The starting design was a helical minibinder of 89 residues, lying with its third and fourth helices against the β-strands of a PilZ domain-containing protein from Herminiimonas sp. Structures and binding outcomes here were all predictions, with nothing measured.

Target: MSSEQRHSLRKALKANGRLVLDRAPPLEMRTINVASDGMAISSREPVVEGAHYRVHFDIVVDGTARHVAAGARVIFCVYAGQSEFKAGLCFIDLDPPSTAAIAGFLNH

Starting binder: SKKNKEVVEKVLELFKKYSEKVAGVGKEEFEKLKDELEKEVEEVYKKAGKSSEKIREMAEAFNRNKDELLDFVLNNRDMAEAYANSFLQ

In silico complex, binder last:
């Protein structure tokens, strides 16, 4: 097994975004960091572990805002005190534009 | 609490140790190492005086989505710390 695939770089990202689940209202969140295969977020409300959300957020690559939209599964969600919940997500689909945007962000 | 910080550091050291061990291993070895990590983490919480119920909750959480959870926590120290700390309530 190639060792390069298990060590995805993570880069801090402090952006506003949202999570969408079926017919529920969008859930506001802040990004904490992003990698090619997932991300960490914080939210004022808990997210459902194991659930599949659509995540939306922007990243800046070379001074240009790029939108990321992806399917993501919640790996875990923990209460972090002071009405903050932290969650880990893995991407379950990423279209080529979103993949390129994240890759560009991670390289710069 | 100082005791909680010590427990979290021990768990993070175990995550680091096993992140190095699982690199490049096959499926059978990965499953074996996963079970070993789970047992070592359980012992850290047991020595910290956590109840049998809390230890079982941790083991159940660990077994849900365990491959993806391991990949995430082994490669994300901030989230691994939050995860480990959540069992010290």
């Amino acid at each position: 097994m190639s060792s390069e695939q298990r060590h995805s770089l993570r880069k801090a990202l402090k952006a506003n975004g949202r999570l969408v689940l079926d017919r529920a209202p969008p859930l506001e969140m802040r990004t904490i960091n992003v990698a090619s295969d997932g991300m960490a977020i914080s939210s004022r409300e808990p997210v459902v572990e194991g659930a599949h959300y659509r995540v939306h957020f922007d990243i800046v690559v070379d001074g240009t805002a790029r939108h990321v939209a992806a399917g993501a599964r919640v790996i875990f969600c923990v209460y972090a005190g002071q009405s903050e919940f932290k969650a880990g997500l893995c991407f379950i689909d990423l279209d080529p534009p979103s993949t390129a945007a994240i890759a560009g962000f991670l390289n710069h | 609490s100082k005791k909680n910080k010590e427990v979290v550091e021990k768990v993070l050291e175990l995550f680091k140790k096993y992140s190095e061990k699982v690199a490049g291993v096959g499926k059978e070895e990965f499953e074996k190492l996963k079970d070993e990590l789970e047992k070592e983490v359980e012992e850290v919480y047991k020595k910290a005086g956590k109840s049998s119920e809390k230890i079982r909750e941790m083991a159940e959480a660990f077994n849900r989505n365990k491959d993806e959870l391991l990949d995430f926590v082994l490669n994300n120290r901030d989230m691994a710390e939050a995860y480990a700390n959540s069992f010290l309530q």

The binder's Leu69, Phe72, Met79 and Tyr83 surrounded target Phe76. Around them, its Arg64, Glu68 and Asp71 formed salt bridges with the target's Glu49, Arg73 and Arg6, respectively. All changes below were in the binder.

The first mutant was K27D/F72I/V73L. Phe72 had covered target Arg10, Met39, Ala40, Phe76 and Gly88, Val73 had grazed Phe76, and Lys27 had no steady partner. Predicted binding was improved, making this the running best. Ile72 covered less, but Leu73 now rested on target Phe76, perhaps enclosing the ring better, while Asp27 brushed target His7 and Ser8.

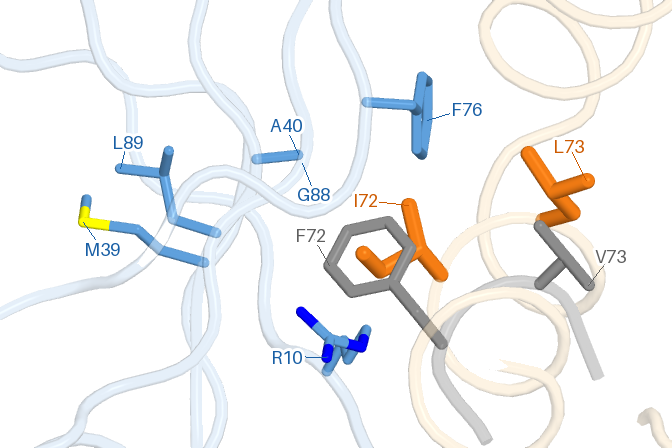
F72I/V73L near target Arg10, Phe76 and Gly88, with old side chains gray, new ones orange and target residues blue. Dashes in these pictures mark polar contacts in a single prediction; only those that persist from model to model count as bonds in the text.

G24R/V25Q/I72A/N75W changed two loop residues away from the interface, along with Ile72 and Asn75, both against target Arg10. It came out far behind in the prediction, with no reliable placement. Alanine may have left a hollow beside target Phe76.

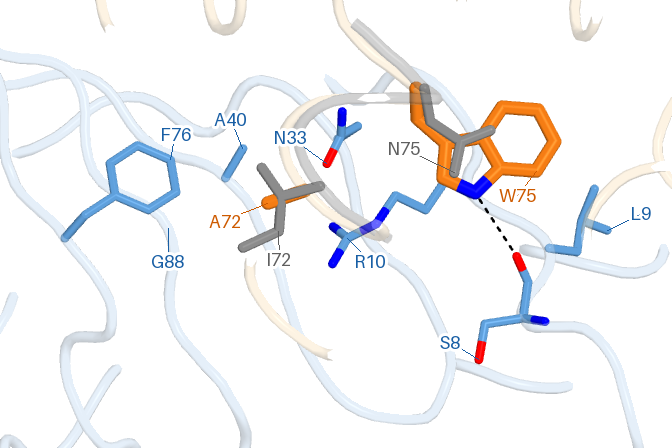
N75W and I72A near target Arg10 and Phe76.

In G26P/L69F/D78T/M79H, Leu69 and Met79 had flanked target Phe76, Asp78 had grazed target Lys86, and Gly26 had been free. Predicted binding was sharply reduced and the docking uncertain. Polar histidine may have been a poor substitute for flexible, greasy methionine.

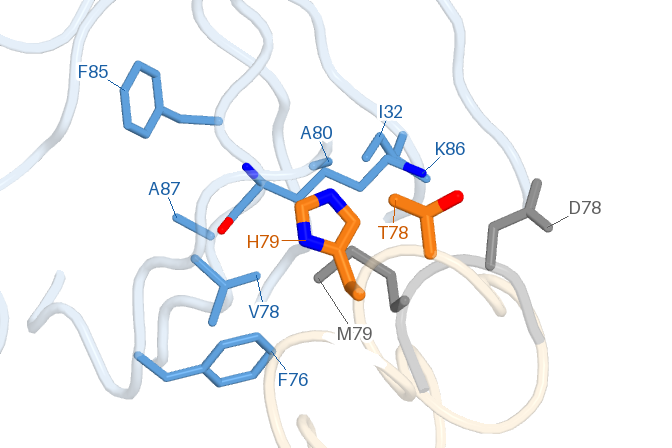
M79H and D78T overlaid on the earlier pose, near target Phe76 and Lys86.

G24A/F30I/I72A/N75R revisited Gly24, Ile72 and Asn75, and replaced Phe30, which lay on target Ser8. It was predicted to be very harmful, leaving no dependable pose. Besides trimming position 72 again, it risked repulsion with target Arg10.

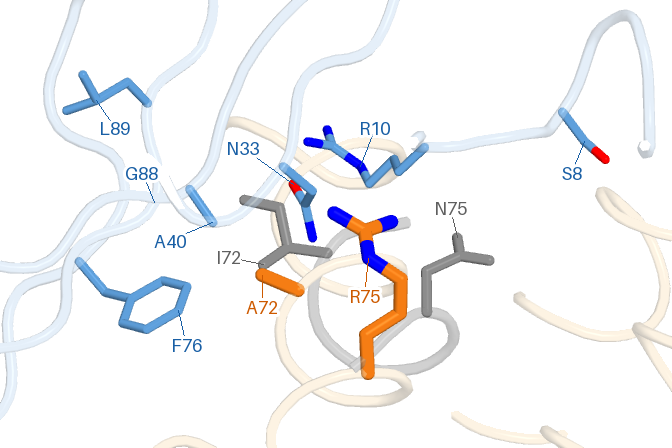
N75R and I72A overlaid on the earlier pose, near target Arg10 and Phe76.

D27W/E68L/N76F removed Glu68, by then against target Ile75 and Cys90, and the light touches of Asp27 on target His7 and Ser8 and of Asn76 on target Ile32 and Asn33. Predicted affinity fell steeply. No placement was convincing, and losing acids near so many target arginines may have mattered.

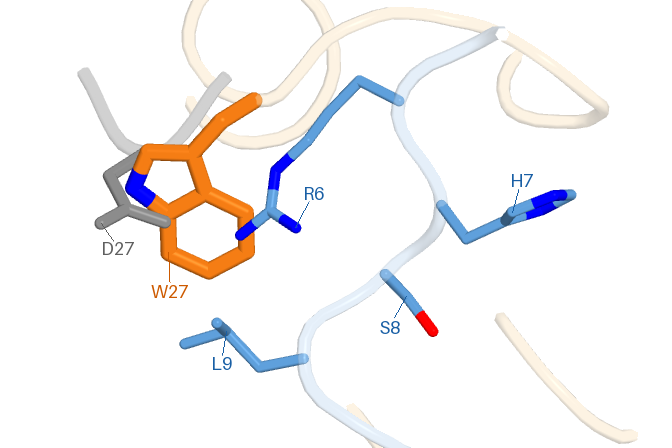
D27W near target Arg6, His7 and Ser8.

D27L/R64K/E68W/L69V replaced the same acids, plus Arg64, barely reaching target Glu49, and Leu69 on target Phe76. This was predicted to diminish binding greatly. With the pose unresolved, no single change could be blamed.

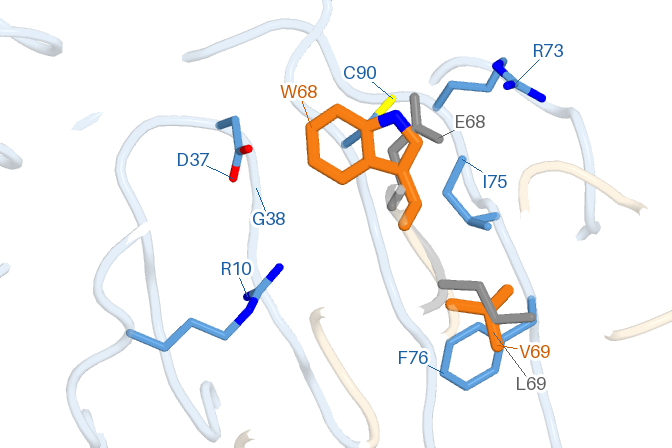
E68W/L69V near target Arg73, Ile75 and Phe76.

D27M/Y83S exchanged the peripheral Asp27 and the tyrosine resting on target Phe76. The pair was predicted to be very harmful, and the binder found no clear seat. Serine probably could not supply the cover an aromatic ring had given.

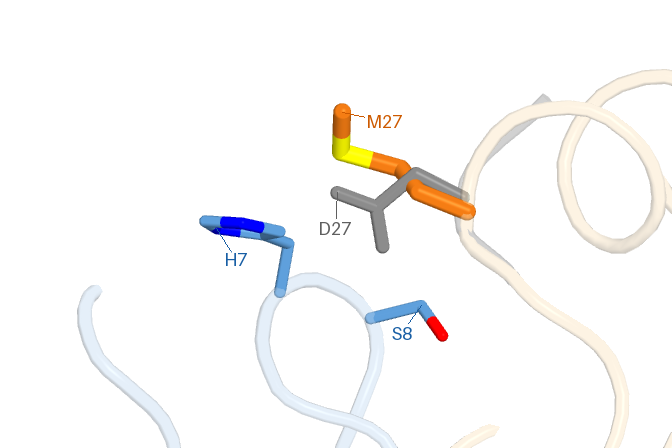
D27M overlaid on the earlier pose, near target His7 and Ser8.

E68Q/I72V/Y83R altered residues lying across target Ile75 and Phe76. Predicted binding was heavily reduced, with no trustworthy pose. Shortening Ile72 and putting a charge in place of Tyr83 could both have eroded the hydrophobic center.

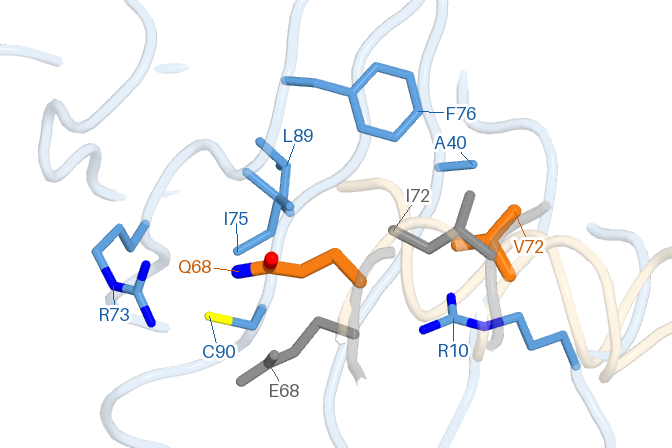
I72V and E68Q overlaid on the earlier pose, near target Ile75 and Phe76.

F30E/D78E changed the ring on target Ser8 and the acid just reaching target Lys86. It came out ahead in the prediction and became the running best. Glu30 formed a salt bridge with target Arg6, and the longer Glu78 formed one with Lys86, so either pairing could have helped.

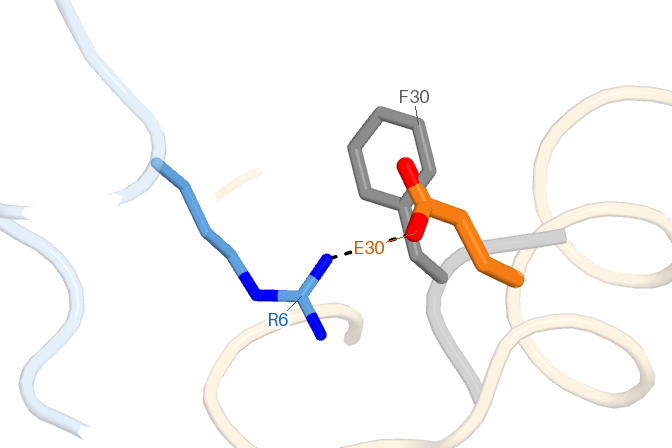
F30E beside target Arg6, with the old binder overlaid on the new pose.

In L69W/N75Q, Leu69 had rested on target Phe76 and Asn75 had hydrogen-bonded to target His7. Predicted affinity fell a long way. Gln75 bonded to the target's Ser8 backbone and Trp69 still met Phe76, but binder Tyr83 lost that ring and Ile72 left target Ile75. The bulky indole may have displaced its neighbors.

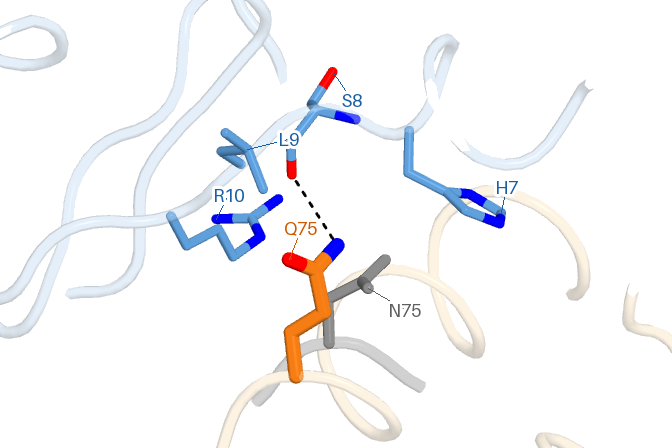
N75Q near target His7, Ser8 and Arg10.

L69F/N76Y/E78K/A82V replaced Leu69 on target Phe76, Glu78 paired with target Lys86, and Asn76 and Ala82, which only skimmed the surface. It was predicted to diminish binding severely, and no firm pose emerged. Lys78 would presumably have repelled its former partner.

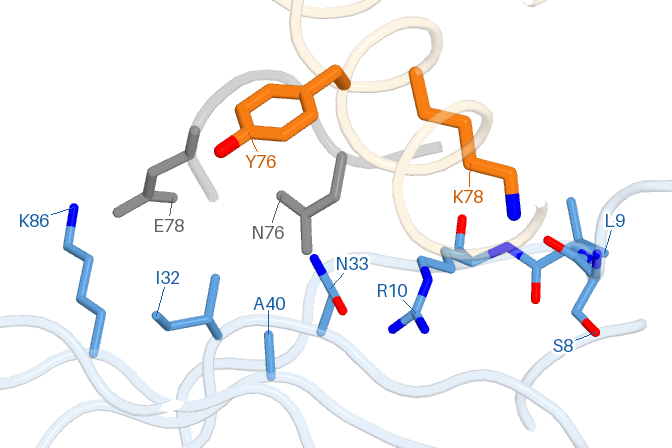
N76Y and E78K overlaid on the earlier pose, near target Asn33 and Lys86.

N76D/E78D/A82L/S86N again changed Asn76, Glu78 and Ala82, now with Ser86, which sat on target Val78. Predicted binding was reduced. Asp76 hydrogen-bonded to target Asn33, Leu82 reached target Ala80 and Lys86, and Asn86 stayed on Val78. However, Asp78 lost the salt bridge and binder Met79 left target Ala40 and Ala87, possibly offsetting the gains.

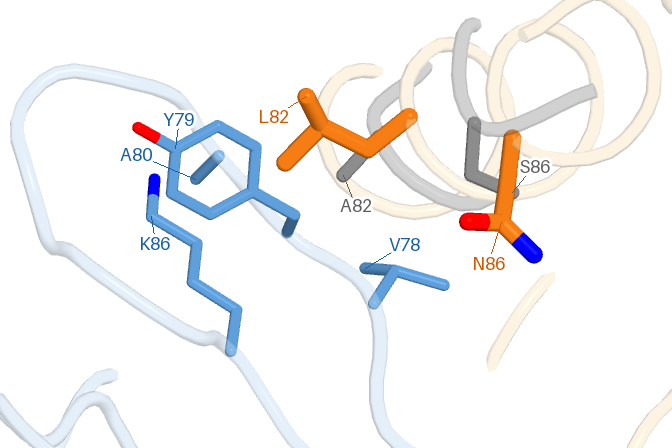
A82L/S86N near target Val78, Ala80 and Lys86.

S19G/L69Y changed a serine grazing target His7 and the leucine on target Phe76. It finished behind in the prediction. Tyr69 bonded to the target's Ile75 backbone, but binder Arg64 lost a salt bridge to target Glu49 and Asn65 came off Ile75, suggesting that the ring nudged the helix.

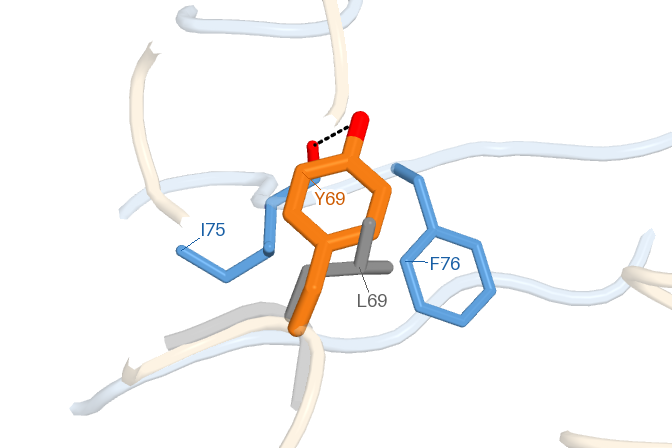
L69Y against target Ile75 and Phe76.

S19D/L69G changed the same serine and leucine, and was predicted to be harmful. Asp19 engaged target Arg6 and His7, but Gly69 hardly reached target Phe76, and binder Asn65 lost its hydrogen bond to target Arg73. The missing side chain probably cost more than the new charge pair gave.

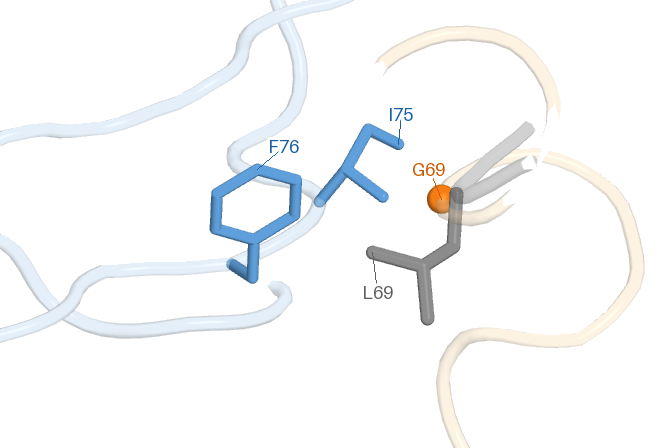
L69G beside target Ile75 and Phe76.

E30Q/N65L removed Glu30's salt bridge to target Arg6 and Asn65's hydrogen bond to target Arg73. Predicted affinity fell markedly, and the binder sat differently. Gln30 had no steady partner and Leu65 only brushed the surface, so those polar links may have helped set the orientation.

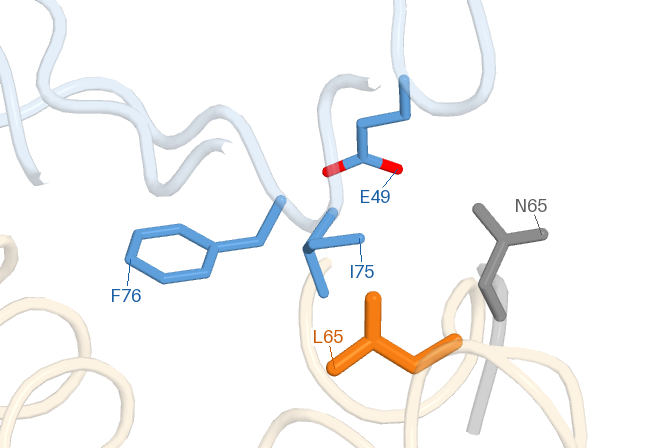
N65L near target Glu49, Ile75 and Phe76, with the old binder overlaid on the new pose.

In I72M/N76M, Ile72 had touched target Ile75, Phe76 and Gly88, while Asn76 had skimmed target Arg10, Asn33 and Ala40. The mutant came out far behind in the prediction. Met72 traded Ile75 for Leu89, and Met76 settled onto the residues asparagine had skimmed. These contacts did not explain so large a drop.

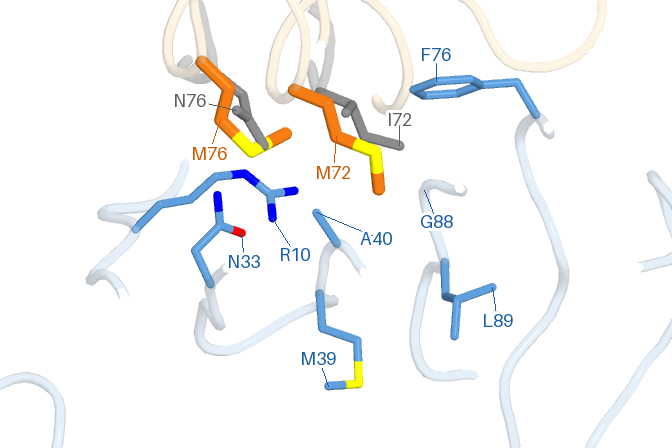
I72M/N76M near target Arg10, Asn33, Phe76 and Leu89.

K5R/E30F/L37A/R77P changed three residues without steady target partners and swapped Glu30, paired with target Arg6, back to phenylalanine. It was predicted to boost binding and became the running best. Phe30 lay against Arg6, as did Asp27, while Asn75 and the backbone of Val22 hydrogen-bonded to it. Enclosing this arginine may have outweighed the salt bridge, though the remote changes could also have contributed.

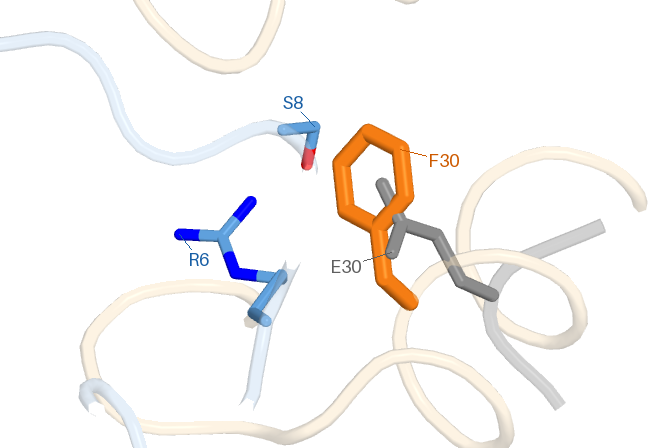
E30F near target Arg6 and Ser8, with the old binder overlaid on the new pose.

N63S/N76D changed Asn63, off the interface, and Asn76, by then hydrogen-bonded to target Asn33. The pair was predicted to be helpful and was kept. Asp76 retained that bond, Ile72 regained target Arg10, and Phe30 and Asn75 engaged target Ser8, although Glu78's salt bridge and some Met79 packing were lost. An acid near Arg10 may have been favorable, but it had also appeared in a losing mutant, so its own share was unclear.

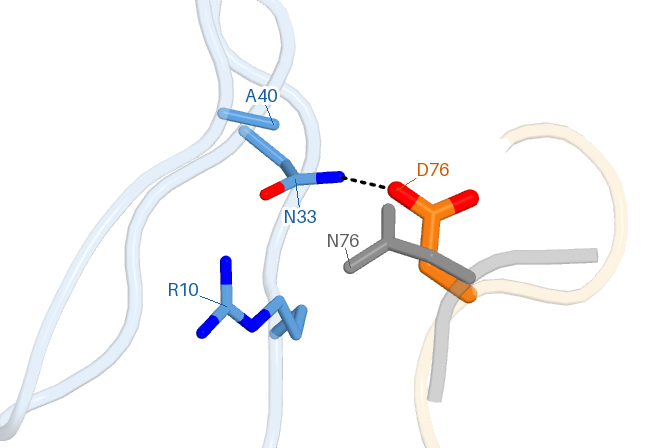
N76D near target Arg10, Asn33 and Ala40.

This last mutant was the best overall, with a confidently modelled interface and predicted binding far better than at the start.

Final binder: SKKNREVVEKVLELFKKYSEKVAGVGDEEFEKLKDEAEKEVEEVYKKAGKSSEKIREMAEAFSRNKDELLDILLNDPEMAEAYANSFLQ

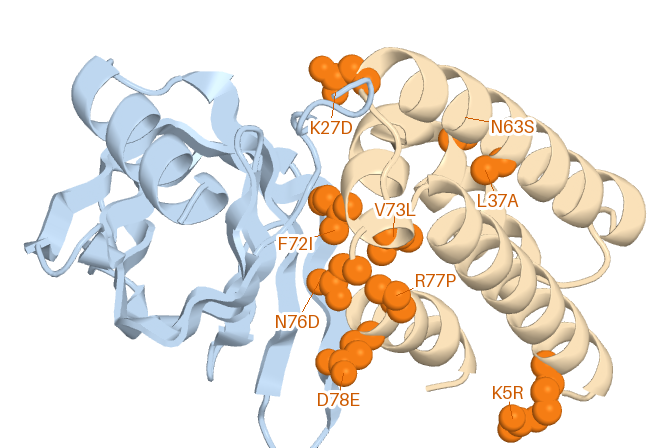
The final complex, with the target pale blue, the binder pale orange and side chains differing from the start as orange spheres.

The predictions favored a hydrophobic collar around target Phe76 and neighboring Ile75, built from binder Leu69, Ile72, Leu73, Met79 and Tyr83. Medium aliphatic side chains suited positions 69 and 72. Every mutant that replaced Leu69 or Ile72 fell behind, as did those with polar replacements at 79 or 83, though always alongside other changes.

At the rim, the predictions favored binder Asn65 and Glu68 facing target Arg73, and a small polar residue at 76 for target Asn33. The target's Arg6 to Ser8 loop was best held by binder Asp27, Phe30, Asn75 and the backbone at 22 and 25. Stripping the rim's acids, or bringing positive charge toward target Arg10 or Lys86, went with poorer predicted binding, and added contacts were no guarantee of improvement.